# Fitting a helical minibinder to a nucleoside phosphorylase

An aspartate juts from a strand of the pyrimidine/purine nucleoside phosphorylase of *Aliivibrio salmonicida*, offering a negative charge near the protein's only tryptophan. This protein is our target, and the binder is an 81-residue helical miniprotein.

Target: MLTVNSYFDESVKSIGFEQNKNAISVGVMLPGSYTFGTNAAEKMTVVTGSLTIKRSSDADWVTFSSGEFFSVEGSSSFDVNVEIETAYLCEYL

Starting binder: GRMSDEELIRRAVRQVLRENAALVERLNALSQARIRDSGQEIFDREVKRQLPGISRERKRELVAAFFRELGAALARLEAQQ

This is the structural model for those sequences.
């Protein structure tokens, strides 16, 4: 089953699904600044574009570009600055 | 007089559960994910309305606390089913 999600006034949209009982979403973020909360730990992969993020453990903002990934702890939050339209893959761990 | 962080979070959690009552009646991995997505949208709007000018660091802390409280509420409700 596919789920369609929309966040931040239509600025972020994703499609969620299960693959071999693993929860996954694929989405797009428009340029903007967002604060995301987490339940499960997440692995985020940038498919095209870039994400500049700051997690609570980060000393400074870090930028990830096409093909790069980062992890976020569960029960946490992170900030995202997006300068260009960016597609991403999110795997819930 | 201002609404405390705890009151803001409590009210937002109640609003999320109320707006997603049908999903709350049958909690599973999918319905909980949908409730949390709804919570993301609702809480972002509430923080913008109640705390204009909040710092990014404070907002991250508040969002994390909200998701912890929402998660705890969902866990309690699931245990009752």
């Amino acid at each position: 089953m596919l789920t369609v999600n929309s966040y931040f006034d239509e600025s972020v949209k994703s499609i969620g699904f299960e693959q071999n009982k693993n929860a996954i979403s694929v989405g797009v973020m428009l340029p903007g600044s967002y604060t995301f909360g987490t339940n499960a730990a997440e692995k985020m992969t940038v498919v095209t574009g870039s994400l500049t993020i700051k997690r609570s453990s980060d000393a400074d903002w870090v930028t990830f570009s096409s093909g790069e990934f980062f992890s976020v702890e569960g029960s946490s939050s992170f900030d995202v600055n997006v300068e260009i339209e960016t597609a991403y893959l999110c795997e819930y761990l | 007089g201002r609404m405390s962080d705890e009151e803001l979070i409590r009210r937002a959690v109640r609003q999320v559960l109320r707006e997603n009552a049908a999903l709350v009646e049958r909690l599973n991995a999918l319905s909980q994910a949908r409730i949390r997505d709804s919570g993301q949208e609702i809480f972002d709007r509430e923080v913008k309305r109640q705390l204009p000018g909040i710092s990014r660091e404070r907002k991250r802390e508040l969002v994390a606390a909200f998701f912890r409280e929402l998660g705890a509420a969902l866990a309690r409700l699931e245990a009752q089913q």

Binder helix 2 lies along target Asn5, Tyr7 and Phe8, while helix 3 crosses target Thr35, Ser77 and that aspartate, Asp79. Every structure and outcome here is a model's prediction, with no laboratory measurement behind it.

Each step mutates the working design, the best binder so far. Mutations carry forward only when they improve it.

## The helix faces and target Asp79

Step 1. What do E41K, K59Y, A64T and F67Y do to affinity? Binder Glu41 hydrogen-bonds to the target's Phe8 backbone, and the others touch target Thr35, Ser76 and Gly37, respectively.

Result: They lower predicted affinity. Binder Lys41 trades the backbone bond for one to target Asn5, and helix 2 loses some packing elsewhere. No single mutation can be blamed.

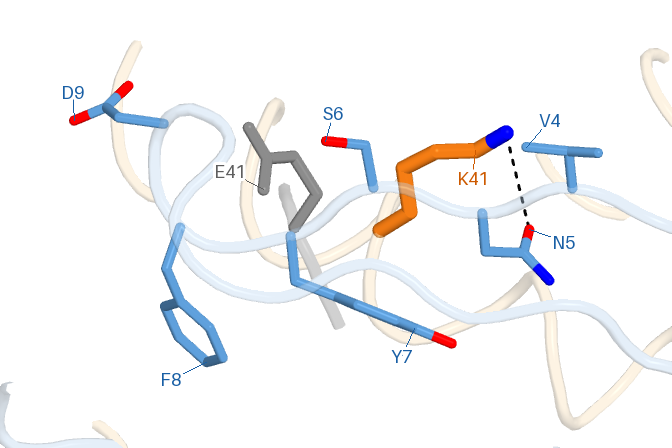
E41K near target Asn5 and Phe8, with the old side chain gray, the new one orange and target residues blue. These views use one predicted model apiece and draw its polar contacts as dashes; the text goes by what most predictions agree on, which may be fewer bonds.

Step 2. Does the R56A, E57R, E78R variant lose affinity? Binder Arg56 forms a salt bridge with target Asp79, rests against Trp61 and hydrogen-bonds to Tyr34 and Asn81. Neither glutamate has a lasting partner.

Result: Yes, predicted affinity falls sharply. None of the new residues holds the target, and the binder shifts. Losing the arginine's network is the likeliest cause.

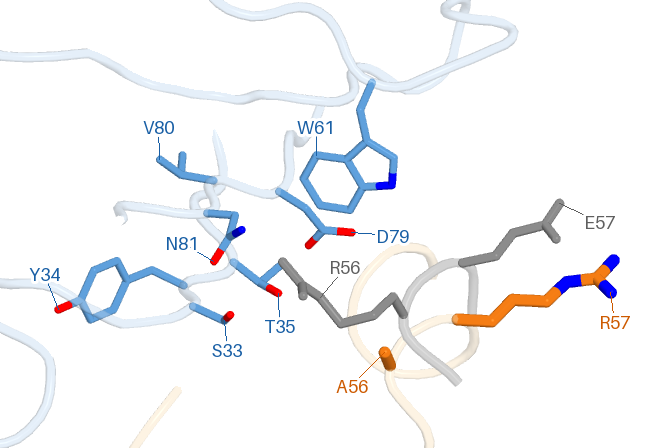
R56A and E57R, with target Tyr34, Trp61 and Asp79.

Step 3. In which direction do R26E, Q40E, E61L and F67L push binding? Binder Gln40 hydrogen-bonds to the target backbone at Thr35 and Gly37. Binder Phe67 covers that glycine, Glu61 grazes target Ser77, and Arg26 is free.

Result: Steeply downward, by prediction. The model finds no reliable placement, so new contacts cannot be read. One possible cause is that glutamate cannot donate hydrogen bonds as glutamine does.

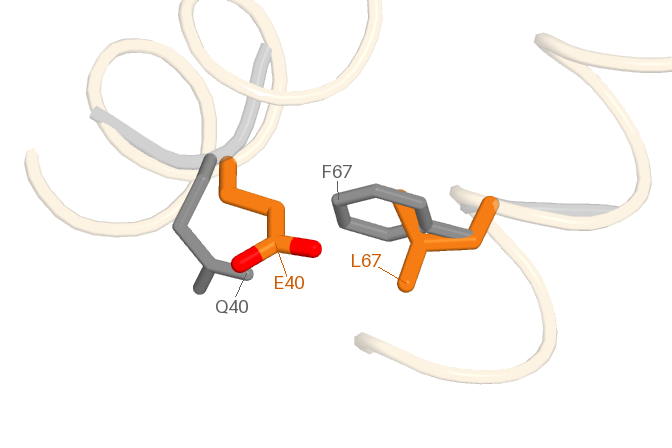
Q40E and F67L, with the old binder laid onto the new pose.

Step 4. How do R36N, E41W, R60N and V63W affect affinity? The original residues meet target Asn39, Phe8, Asp79 and Thr35, respectively.

Result: They greatly reduce modelled affinity. Binder Asn60 replaces a salt bridge to target Asp79 with a hydrogen bond, and binder Trp41 only skims the surface. Both changes may contribute.

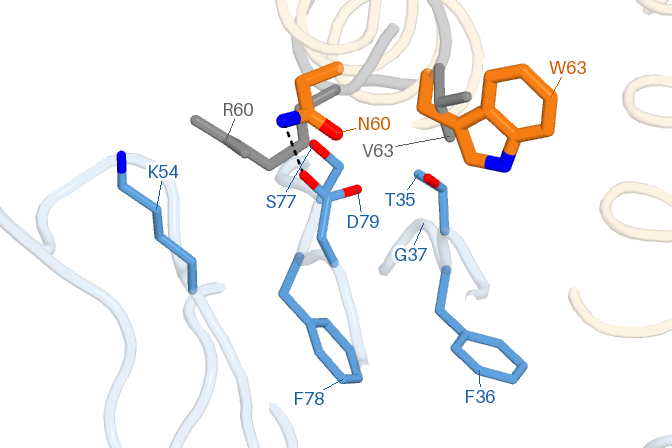
R60N and V63W, with target Thr35, Phe36 and Asp79.

Step 5. Does R56S alone cost affinity? It removes the binder arginine spanning target Tyr34, Trp61, Asp79 and Asn81.

Result: Yes, predicted affinity is lost. Serine just brushes target Trp61 and Asp79, and is probably too small to replace what arginine supplies in this design.

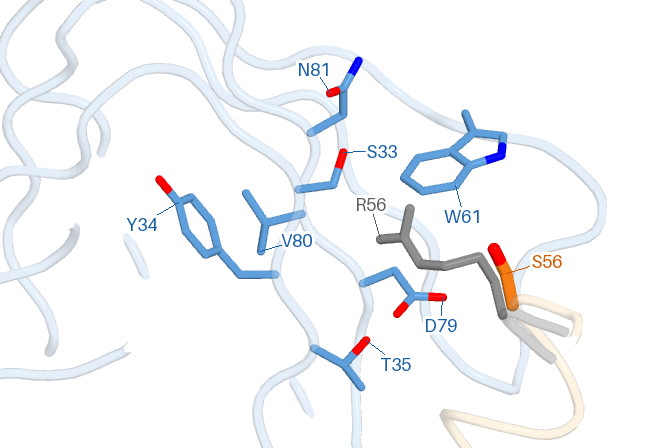
R56S, with target Trp61, Asp79 and Asn81.

Step 6. Which way do D44E, R56K and R68A move binding? Binder Asp44 touches target Phe8, Arg56 pairs with target Asp79, and Arg68 grazes target Ser75.

Result: Downward, in the model. Binder Glu44 keeps its contact, but Lys56 forms no salt bridge, suggesting that charge alone does not reproduce arginine's interactions.

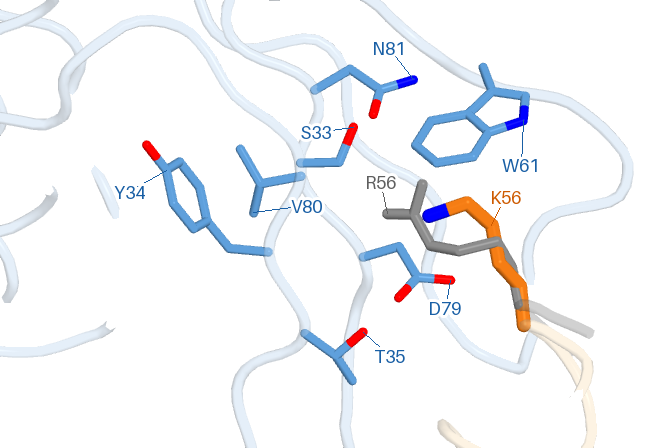
R56K, with target Ser33, Trp61 and Asp79.

## Target Tyr92 and the serine stretch

Step 7. What does A33V do to affinity? Binder Ala33 has no stable contact with the target.

Result: It raises predicted affinity, and A33V joins the working design. Binder Val33 reaches target Tyr92, while binder Leu30 picks up target Phe17. The larger hydrophobic side chain probably fills a gap beside the tyrosine ring.

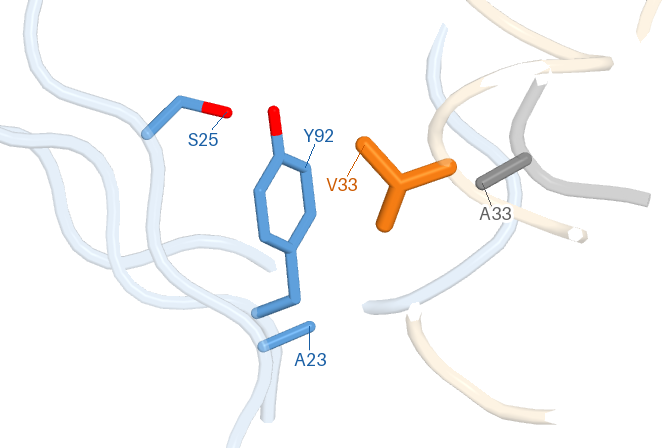
A33V, with target Ala23, Ser25 and Tyr92.

Step 8. Does the L30Q, V33P, Q50D, E69A variant lose affinity? Binder Leu30 lies against target Phe17 and its neighbors, and Val33 against target Tyr92. The other two sit clear.

Result: Yes, computed affinity drops. Binder Pro33 still meets target Tyr92, but binder Gln30 disengages. Lost hydrophobic packing and a proline within the helix are both plausible causes.

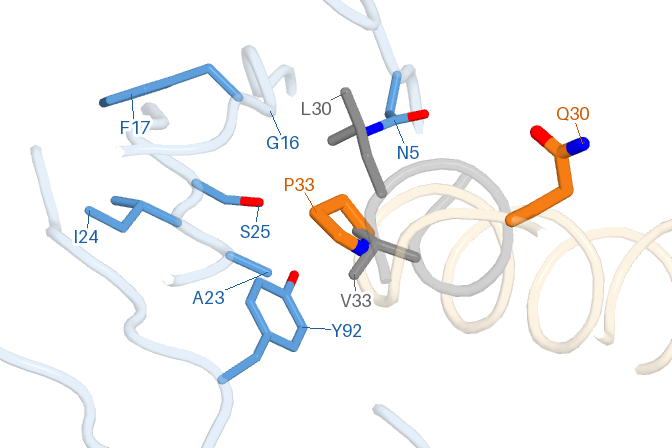
V33P and L30Q, with target Gly16, Phe17 and Tyr92.

Step 9. In which direction do K48R, A64Q and R68A push binding? Binder Lys48 has no steady partner, while Ala64 and Arg68 touch target Ser76 and Ser75, respectively.

Result: Probably downward, as predicted here. Binder Arg48 gains a salt bridge to target Asp9 and Gln64 bonds to the target's Ser75 backbone, but Ala68 lets go of that serine. This and losses elsewhere may outweigh the gains.

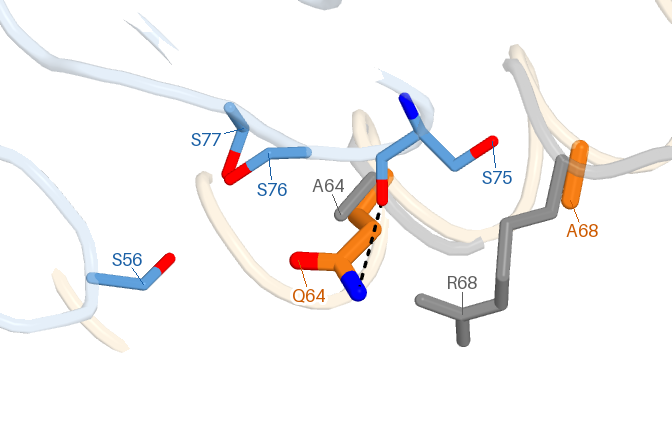
A64Q and R68A, with target Ser75 and Ser76.

Step 10. What do A29P, K48R and A64Q do to affinity? Binder Ala29 skims target Glu18 and Ala23, Lys48 is unpaired, and Ala64 meets target Ser76.

Result: They raise predicted affinity, and all three are kept. Binder Arg48 again pairs with target Asp9, while Pro29 and Gln64 keep similar contacts. The contrast with step 9 could reflect retaining binder Arg68, adding the proline, or both.

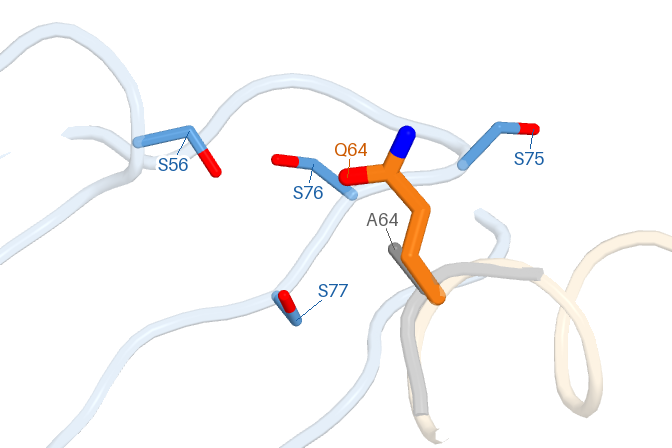
A64Q, with target Ser56, Ser76 and Ser77.

## Around target Asn5, Asn39 and Asp79

Step 11. Do V24A, S38D, E41R and R68A cost affinity? Binder Glu41 touches target Tyr7 and Phe8, close to the like-charged Asp9. Binder Arg68 meets target Ser75, and the others are free.

Result: No, predicted affinity is about preserved, and the working design stands. Binder Arg41 and Ala68 make only glancing contact. Relief of charge repulsion may offset lost packing.

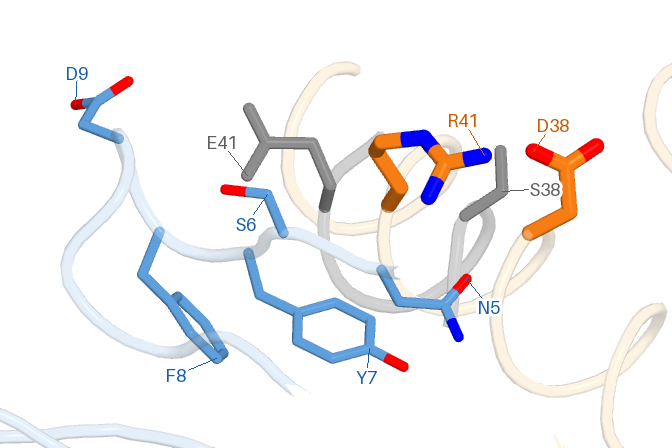
E41R and S38D, with target Asn5, Tyr7 and Asp9.

Step 12. Which way do V33M, R34V, D37V and R68S move binding? Binder Asp37 hydrogen-bonds to target Asn5, which Arg34 grazes. Binder Val33 and Arg68 touch target Tyr92 and Ser75.

Result: Downward, by prediction. Binder Met33 packs more widely, but Val37 cannot keep the hydrogen bond, and Arg36 loses its salt bridge to target Glu42. Extra packing apparently fails to repay the polar losses.

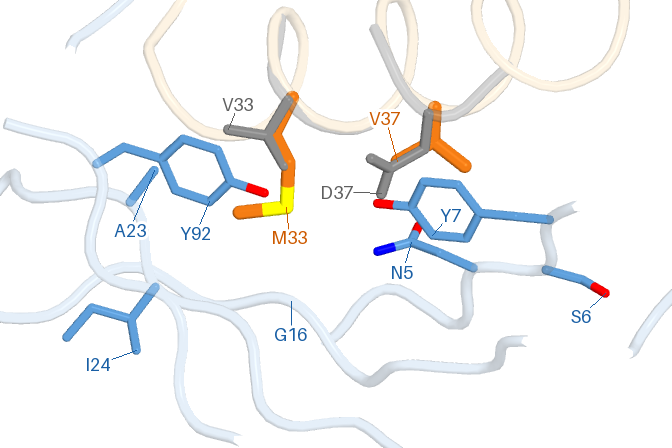
V33M and D37V, with target Asn5, Tyr7 and Tyr92.

Step 13. How do K59H, Q64H, F67Y and R68N affect affinity? The current residues rest on target Thr35, Ser76, Gly37 and Ser75, respectively.

Result: They lower modelled affinity. Binder His64 bonds to target Ser56, but position 67 loses its backbone bond to target Asn39, and binder Asn68 scarcely reaches target Ser75. This part of helix 3 may fit less well.

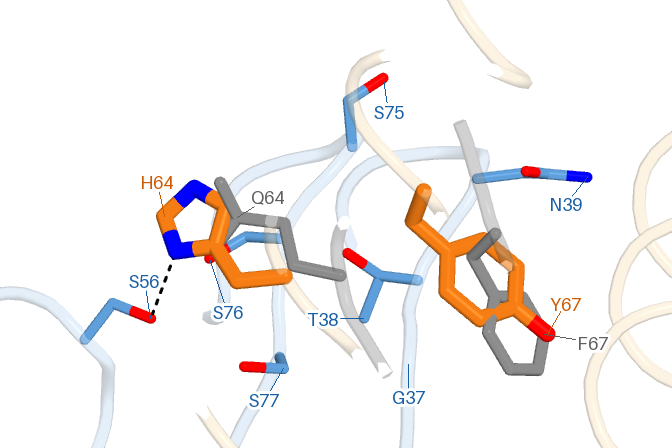
F67Y and Q64H, with target Asn39, Ser56 and Ser76.

Step 14. Does the L30R, R56K, Q64N, G71T variant lose affinity? The outgoing residues contact target Phe17, Asp79, Ser76 and, faintly, Asn39, in that order.

Result: Yes, predicted affinity falls. Every new side chain makes hydrogen bonds, yet the salt bridges to target Asp79 from position 56 and to target Glu42 from position 36 disappear, which may matter more.

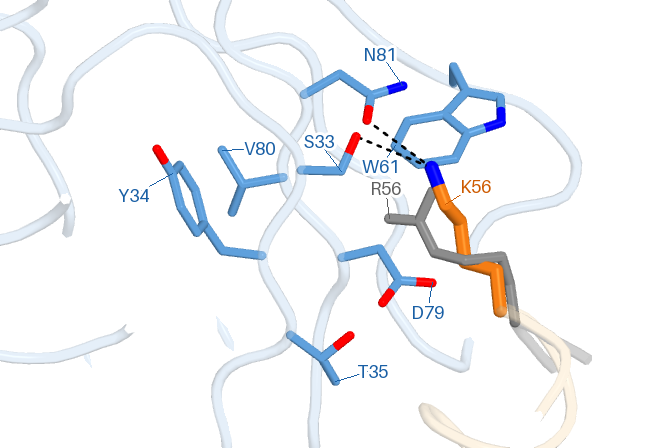
R56K, with target Ser33, Asp79 and Asn81.

Step 15. In which direction does Q32K push binding? Binder Gln32 has no persistent target contact.

Result: Nowhere much; predicted binding stays put, and the mutation is dropped. Lysine finds no partner either, which probably explains the indifference.

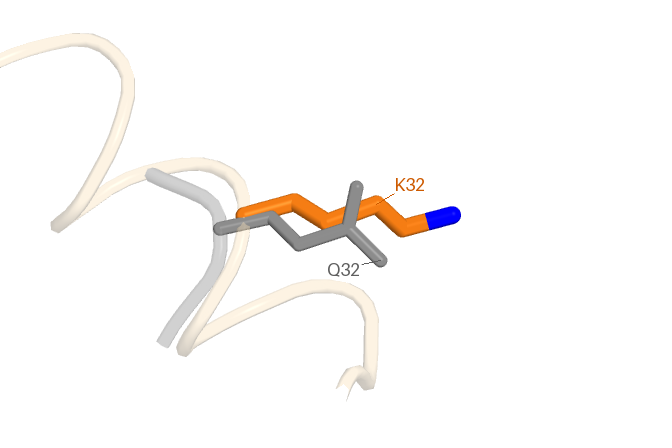
Q32K, with no target residue close enough to draw.

Step 16. What do P29A, R34Q, D44S and K59R do to affinity? Binder Pro29 and Arg34 skim the target, while Asp44 and Lys59 lie against target Phe8 and Thr35.

Result: They lower computed affinity. Binder Arg59 gains a bond to target Thr35, while bonds to target Tyr92 and Asn39 vanish elsewhere. The mutated residues' own contacts do not explain the decline.

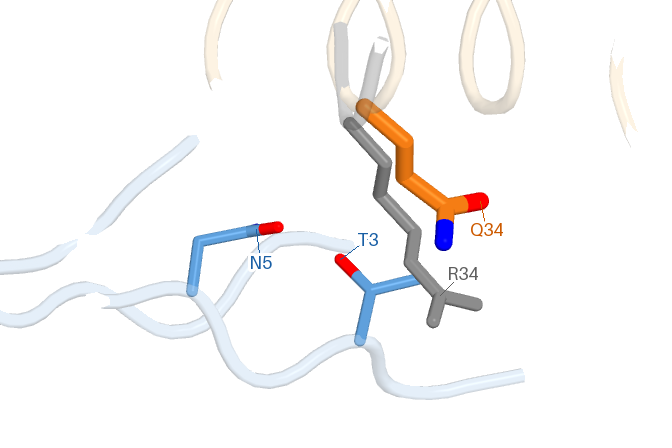
R34Q, with target Thr3 and Asn5.

Step 17. Do D5A, V24A, E41R and A65T cost affinity? Of these, only binder Glu41 engages the target, at Tyr7 and Phe8 beside Asp9.

Result: No, predicted affinity rises, and all four are kept. Binder Arg41 hydrogen-bonds to target Asn5, and binder Arg36 and Asp37 gain bonds to target Tyr7. Removing repulsion may help, but E41R also appears in the neutral step 11, so it cannot take sole credit.

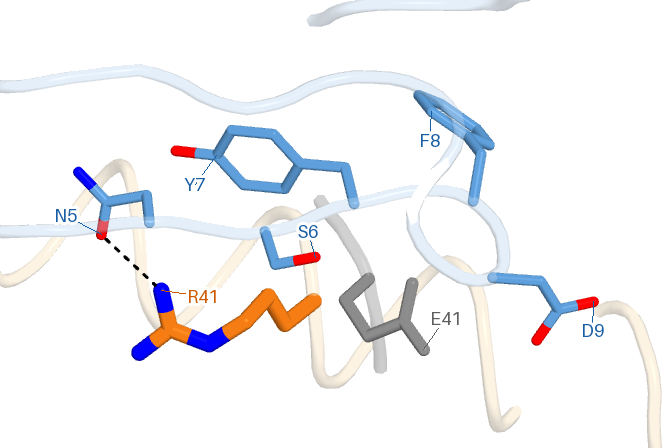
E41R, with target Asn5, Tyr7 and Asp9.

Step 18. Which way does R56I move binding? Binder Arg56 pairs with target Asp79, leans on Trp61 and bonds to Tyr34, Val80 and Asn81.

Result: Nowhere meaningful; predicted binding holds, and the working design keeps arginine. Isoleucine merely brushes target Asp79, so the contacts do not explain why it is tolerated when serine, in an earlier design, is not.

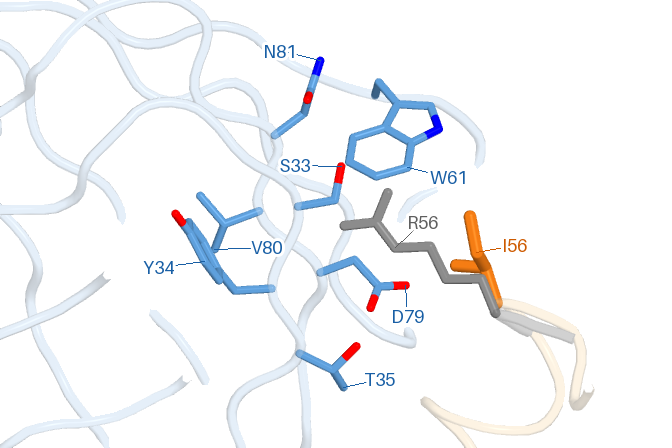
R56I, with target Trp61, Asp79 and Asn81.

## The whole interface

The best design comes from step 17 and is predicted to bind far better than the start. It carries D5A, V24A, A29P, A33V, E41R, K48R, A64Q and A65T.

Final binder: GRMSAEELIRRAVRQVLRENAALAERLNPLSQVRIRDSGQRIFDREVRRQLPGISRERKRELVQTFFRELGAALARLEAQQ

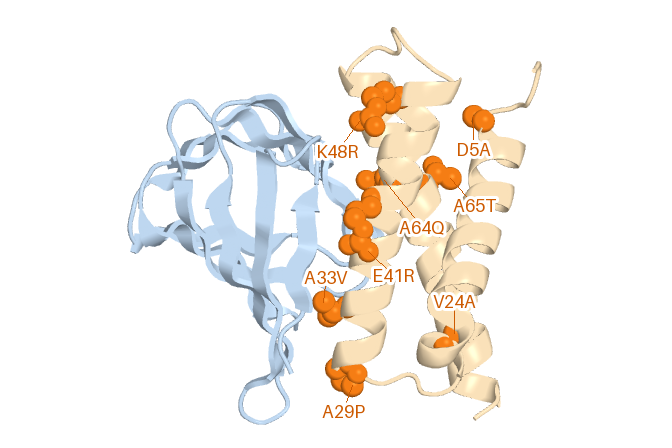
The final complex, with the target pale blue, the binder pale orange and side chains that differ from the start as orange spheres.

On binder helix 2, the predictions favor a modest hydrophobic residue, Val33, against target Tyr92, the only gain traced to a single mutation. They also favor hydrogen-bonding side chains: Asp37 for target Asn5 and Tyr7, and Gln40 for the target backbone at Thr35 and Gly37. Arginines at 41 and 48 suit the stretch from target Asn5 to Asp9, though both arrive alongside other changes.

On helix 3, the predictions favor Arg56 and Arg60 around target Asp79, Phe67 over target Gly37, and Gln64 and Arg68 along the target's serines. Arg56 is not indispensable, since isoleucine does about as well in the best design, but variants with alanine, serine or lysine there all fare worse.

The modelled results argue against shortening binder Arg68, putting a charge at position 40, or trading salt bridges for extra packing, although each warning rests on combined mutations.